The starting design is a 63-residue minibinder that lays two helices against a YHS domain protein from Alphaproteobacteria.

Target sequence: MTKTTSFTKSLLGGLAFSVALATSSLAAGVDVNASSTGLAMQGYDPVAYFTEGEANKGSYKLTSTFDEATYWFTSEENKELFEANPEAYVPAYGGYCAFGAAMGFKFDGDPHQWKIVDDVLYLNLSKDIQERWVEDIPGYIEKADVNWETIEDAAPAELLQ

Starting binder sequence: VTLADLDRNDRLLLALLRRYERAARTGVGIDASDPDMAFFYEPFREHLAERIEELAEERRRRQ

Modelled complex:
Amino acid sequence: MTKTTSFTKSLLGGLAFSVALATSSLAAGVDVNASSTGLAMQGYDPVAYFTEGEANKGSYKLTSTFDEATYWFTSEENKELFEANPEAYVPAYGGYCAFGAAMGFKFDGDPHQWKIVDDVLYLNLSKDIQERWVEDIPGYIEKADVNWETIEDAAPAELLQ
Amino acid sequence: VTLADLDRNDRLLLALLRRYERAARTGVGIDASDPDMAFFYEPFREHLAERIEELAEERRRRQ
Repeated sequence: MTKTTSFTKSLLGGLAFSVALATSSLAAGVDVNASSTGLAMQGYDPVAYFTEGEANKGSYKLTSTFDEATYWFTSEENKELFEANPEAYVPAYGGYCAFGAAMGFKFDGDPHQWKIVDDVLYLNLSKDIQERWVEDIPGYIEKADVNWETIEDAAPAELLQ
Repeated sequence: VTLADLDRNDRLLLALLRRYERAARTGVGIDASDPDMAFFYEPFREHLAERIEELAEERRRRQ
């Protein structure tokens, strides 16, 4: 019998059970933009941007886990490159929008709105935001680097209170 | 268009816009007089408006 009192009571109690759920599961998807199952970058291969110059969706059959997030790859070769040095390929700011990070917020980066600057992969949340970001890349990176020290461990919704 | 029609980014952007507009109205919270924040606000507002219009068009086409 797998039913628990906490499941049934979370809707009725309204206070204790909601708070417990909200406080218990903040590790994955806070500093790395990942789905509820831990998938980073919506399954787009982080290595392919560097090796192929394109946003290419990886295969669920070719995976590696780094920093509690799962990445998919288009090839065994890309997976091997990643595993040898994951820090070289993961996007800045956990794959959140670089413009948003510059403003102190976390928004999902769009795998199709990307740019490599000084060998670092950056994502933006939309084409219009990327167009604004490229107007002052060094300035926005400087702001995001400073902000990241304080927002890295905060959930996206916490930053919008 | 309802909140259920919006993806996660759209909902986060809407929350940001509401917080910014409240701060501009009340003087409490986000520094709405900050030039960097003002520059930041308008692109997000434009993006959200376009997203809402796209969703409304999709609903009309499905009818």

On the binder's first helix, L12, L13 and L16 cover a hydrophobic patch around target F107 and L160, while R8 and N9 engage target D108. On the second, F40 and F44 settle near target F99. All structures and binding effects here, however plausible, are computed and not measured. Mutations are always in the binder, and each trial is compared with the baseline, the best design so far.

Is predicted binding diminished in the R19L variant? No, it is about the same, and the baseline stands. Leucine gives up a hydrogen bond to the backbone of target L159 and contact with Q161, but still rests on L160, suggesting that the bond is dispensable.

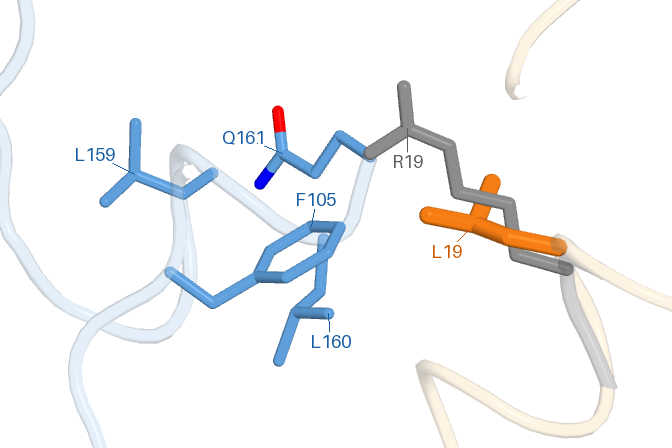
R19L near target L159, L160 and Q161, with the old side chain gray, the new one orange and target residues blue. Dashes in these pictures mark polar contacts in a single prediction; only those that persist from model to model count as bonds in the text.

Suppose N9V is introduced: what happens to binding? Predicted binding decreases. Asparagine lies against target F107 and hydrogen-bonds to the D108 backbone. A valine side chain cannot make that bond, a plausible cause, though the variant cannot be placed reliably on the target.

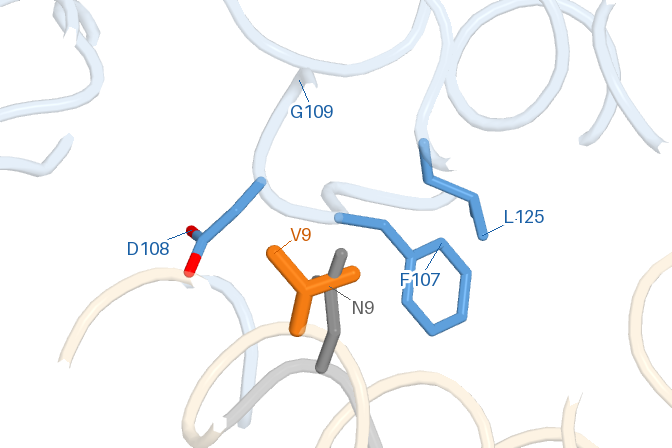
N9V near target F107 and D108, with the variant laid onto the earlier pose.

What does R8N+L16F+P43A do to binding? It greatly strengthens predicted binding and becomes the baseline. N8 loses arginine's links to target N33 and D108. F16 brings an aromatic ring to the same target F105, F107 and L160 that leucine touches, and A43, in the second helix, meets target I129 instead of R132. Better packing and relief from a helix-straining proline are both plausible, but neither is isolated.

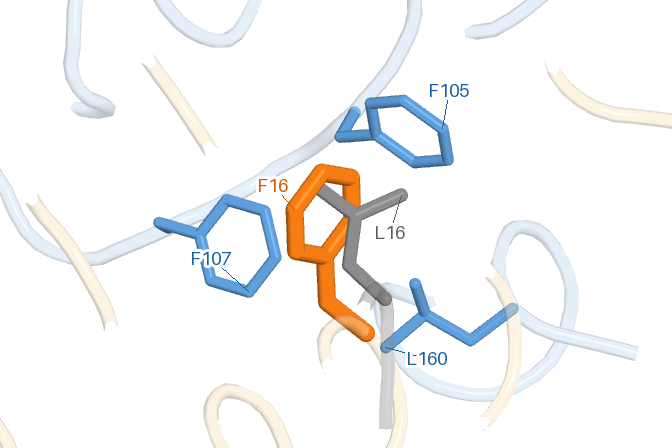
L16F among target F105, F107 and L160.

Is predicted binding diminished in the F16R+I30E+F44Y variant? Yes, sharply. R16 keeps only target F105, the loop residue at 30 lets go of F105, and Y44 loses phenylalanine's hold on target F107, L125 and I129. Adding polarity at three hydrophobic contacts probably hurts, in unknown shares.

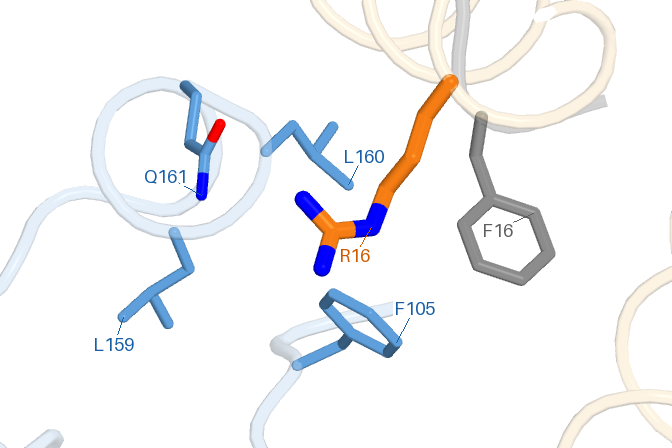
F16R near target F105 and L160, with the old binder laid onto the new pose.

If F40Y is introduced, what happens to binding? Predicted binding stays put, and F40 remains. Tyrosine fills the same pocket of target F99, G100, M103, F107 and I129, adding a hydrogen bond to the G100 backbone. That bond may only repay the cost of burying a hydroxyl.

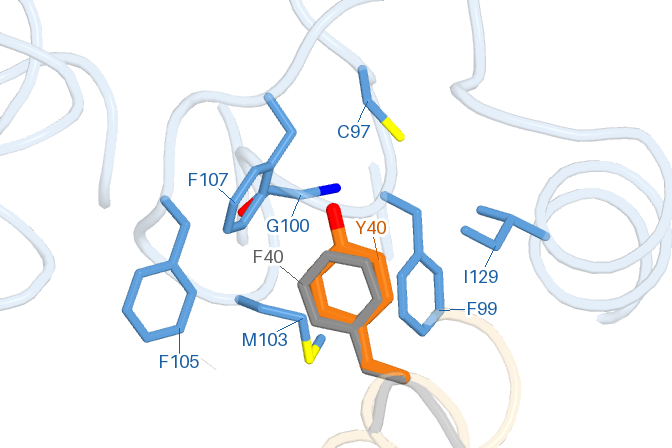
F40Y among target F99, G100, M103, F107 and I129.

What does M37V do to binding? It weakens predicted binding. Methionine reaches from the second helix to target M103 and F105, whereas valine only grazes M103. The shorter, branched side chain seems unable to span the gap.

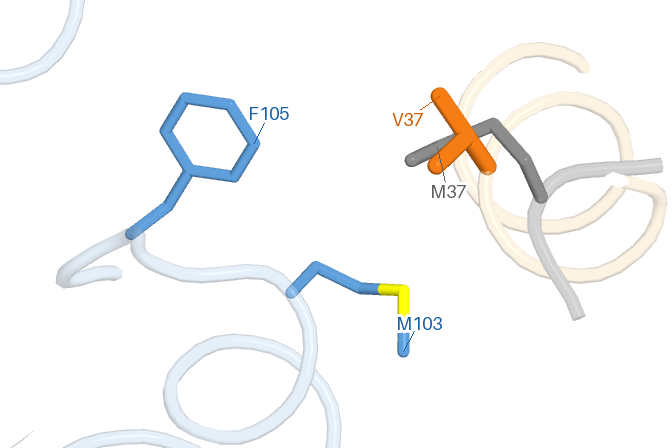
M37V beside target M103 and F105.

Is predicted binding diminished in the N8R variant? No, it is enhanced, and this becomes the baseline. Asparagine has no lasting partner, while arginine regains the hydrogen bond to target N33 and salt bridge with D108. The earlier three-mutation gain therefore probably comes from L16F, P43A or both.

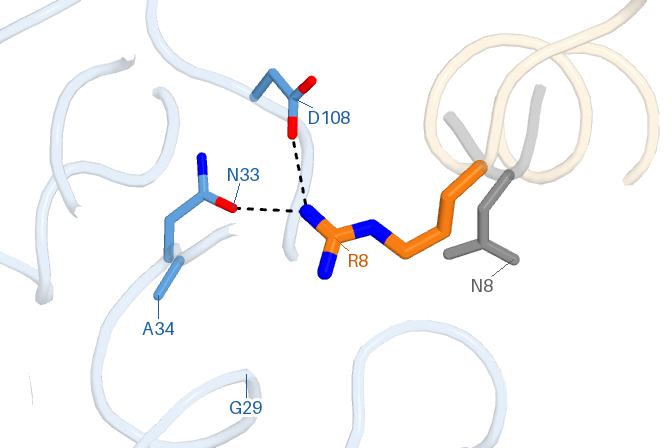
N8R near target N33 and D108.

Suppose R8H+D36L+F44Y is introduced: what happens to binding? Predicted binding decreases steeply. H8 drops both of arginine's polar links. In the second helix, L36 still touches the target but forfeits aspartate's salt bridges with target R132 and K143 and hydrogen bond to Y140. Y44 stays packed and bonds to the target G100 backbone. The lost charge pairs are likely culprits, though tyrosine may contribute.

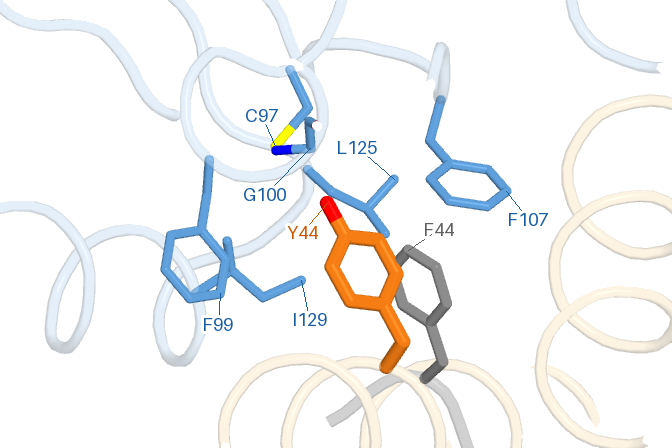
F44Y among target F99, G100, F107, L125 and I129.

What does F16I do to binding? It weakens predicted binding. Isoleucine still meets target F105, F107 and L160, but binder L12 loses target F107, A157 and L160. The broad ring appears to seat this stretch of helix better than a branched side chain does.

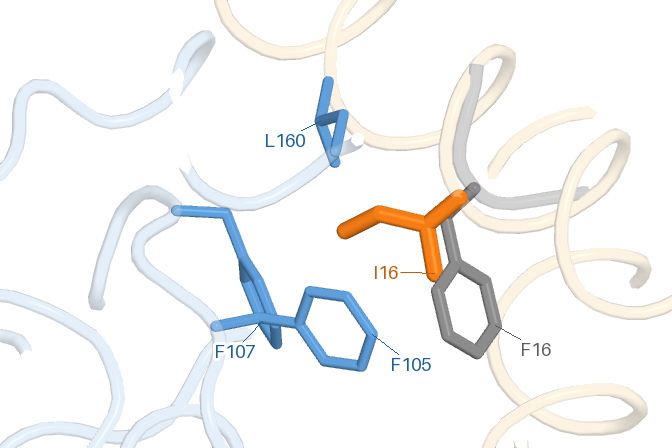
F16I among target F105, F107 and L160.

Is predicted binding diminished in the N9Q variant? No, it is essentially unchanged, and N9 stays. Glutamine preserves the hydrogen bond to the target D108 backbone and touches F107, although binder R8 loses its bond to target N33. Set beside valine, this suggests that the amide matters more than its exact reach.

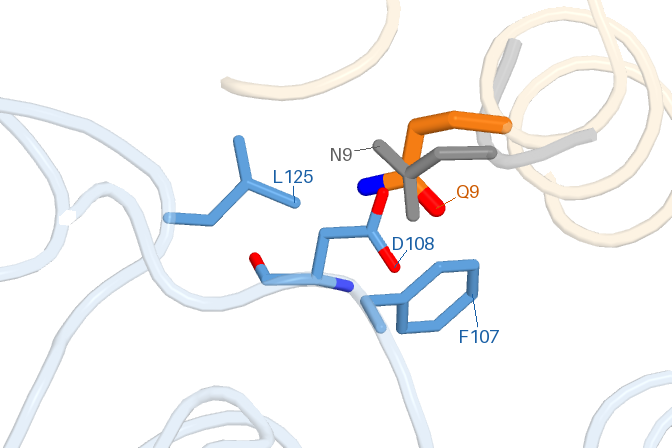
N9Q beside target F107 and D108.

If L13Y+D36L+F39E is introduced, what happens to binding? Predicted binding falls a long way. In the baseline, L13 touches target F107, D36 pairs with target R132 and K143, and F39 leans on target F99, I129 and R132. The variant has no dependable modelled placement, so its contacts cannot show which change is responsible.

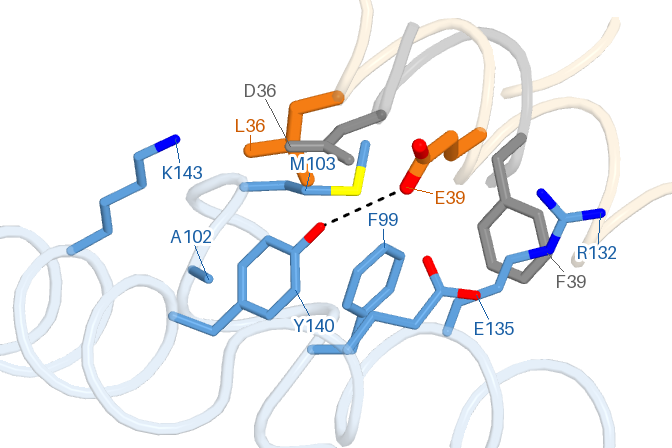
D36L and F39E near target F99, R132, Y140 and K143.

What does L12P do to binding? It weakens predicted binding. Leucine spans target F107, P156, A157 and L160, while proline keeps only F107. Binder R8 and N9 also lose their polar links, consistent with proline distorting the first helix.

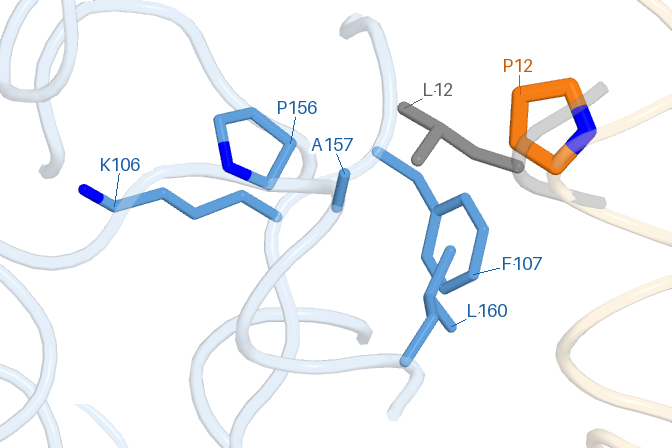
L12P near target F107, P156, A157 and L160.

Is predicted binding diminished in the F16K variant? Yes, greatly. Lysine reaches target F107 and L160 but not F105, and binder A15, I30 and F44 each lose a contact. A charged group probably suits this hydrophobic patch poorly.

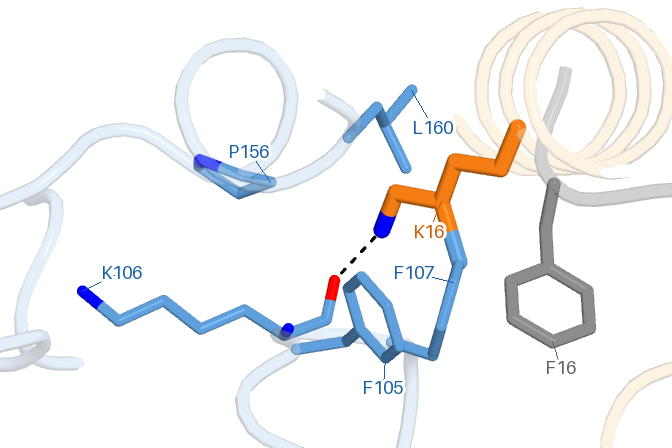
F16K near target F105, F107 and L160.

Suppose F44V is introduced: what happens to binding? Predicted binding increases greatly, making this the baseline. Phenylalanine presses on target F107, L125 and I129, whereas valine merely brushes L125. Binder L13 gains contact with target L125, but binder R8 loses its salt bridge. The contacts do not explain the gain; perhaps a smaller side chain relieves crowding.

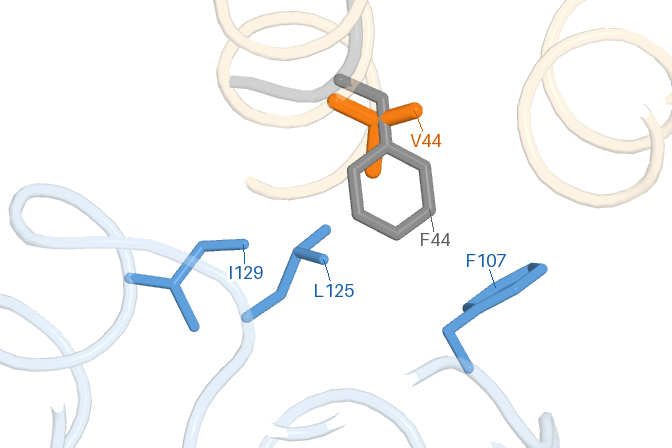
F44V beside target F107, L125 and I129.

What does L13W+P35D+H47F do to binding? It weakens predicted binding. W13 retains target F107 and L125, the D35 backbone bonds to target R132, which proline only skims, and F47 adds target S126 to its L125 contact. Binder N9 shifts its hydrogen bond from the backbone of target D108 to the side chain. These changes offer no clear cause.

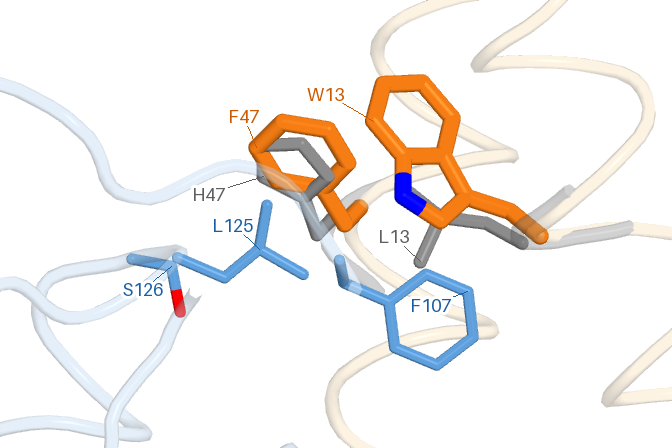
L13W and H47F near target F107, L125 and S126.

Is predicted binding diminished in the L13I+F16W+R19A variant? No, it is roughly level, and the baseline stands. I13 keeps target F107 but loses L125, W16 covers the same patch as phenylalanine, and A19 surrenders the bond to target L159 and most contact with L160. This fits an aromatic preference at 16 and tolerance at 19, though opposing effects could cancel.

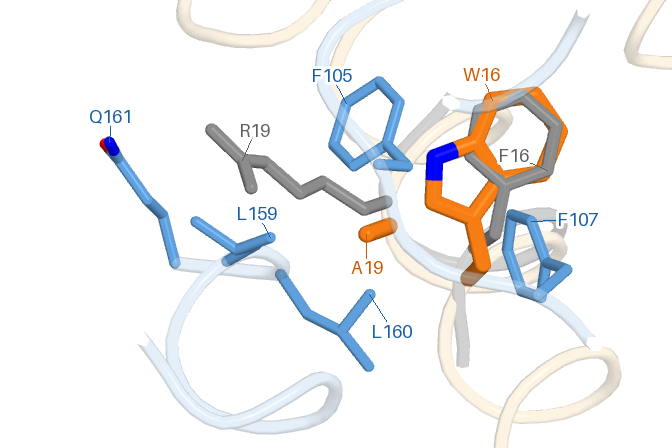
F16W and R19A near target F105, F107, L159 and L160.

If R8M+F39H+F40I is introduced, what happens to binding? Predicted binding decreases sharply. Position 8, already scarcely engaged, has no stable partner as methionine. H39 bonds to the target D128 backbone but leaves F99 and I129, and I40 no longer reaches target G100 or M103. Thinner packing along the second helix is a likely cause, with no single mutation isolated.

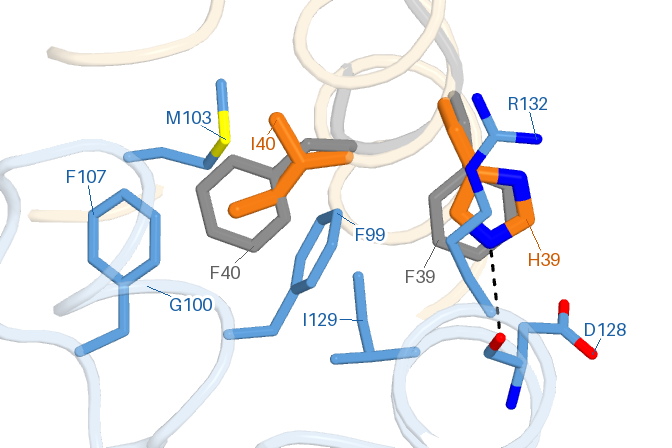
F40I and F39H near target F99, M103, D128 and I129, with the old binder laid onto the new pose.

The best design overall is the start with L16F+P43A+F44V. It is predicted to bind far better than the start, and its interface is modelled with confidence.

Final binder sequence: VTLADLDRNDRLLLAFLRRYERAARTGVGIDASDPDMAFFYEAVREHLAERIEELAEERRRRQ

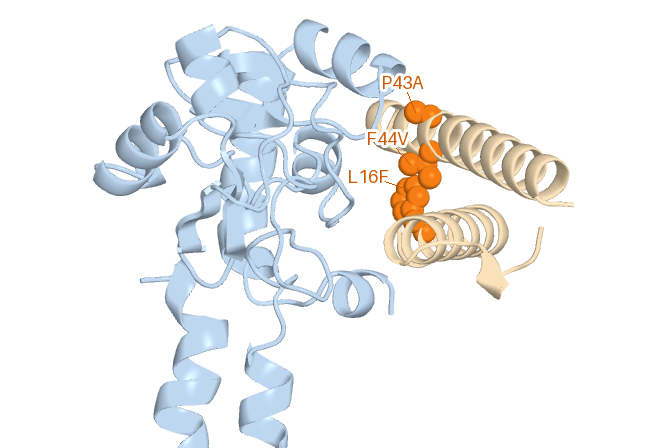
The final complex, with the target pale blue, the binder pale orange and side chains that differ from the start as orange spheres.

Against this target, the predictions favor a hydrophobic core with polar anchors at its edges. On the binder's first helix, that means an aromatic ring at 16 over target F105, F107 and L160, leucine at 12, and an amide at 9 for the target D108 backbone. Arginine at 8 helps alongside F44 but makes little contact alongside V44, and position 19 is tolerant.

On the second helix, they favor methionine's reach at 37, phenylalanine or tyrosine at 40, and compact valine over phenylalanine at 44. Aspartate at 36, facing target R132 and K143, phenylalanine at 39 and alanine at 43 also look useful, though the evidence comes only from combined mutations. The predictions argue against positive charge or isoleucine at 16, proline at 12, and valine at 9 or 37, and against assuming that more contacts mean tighter binding.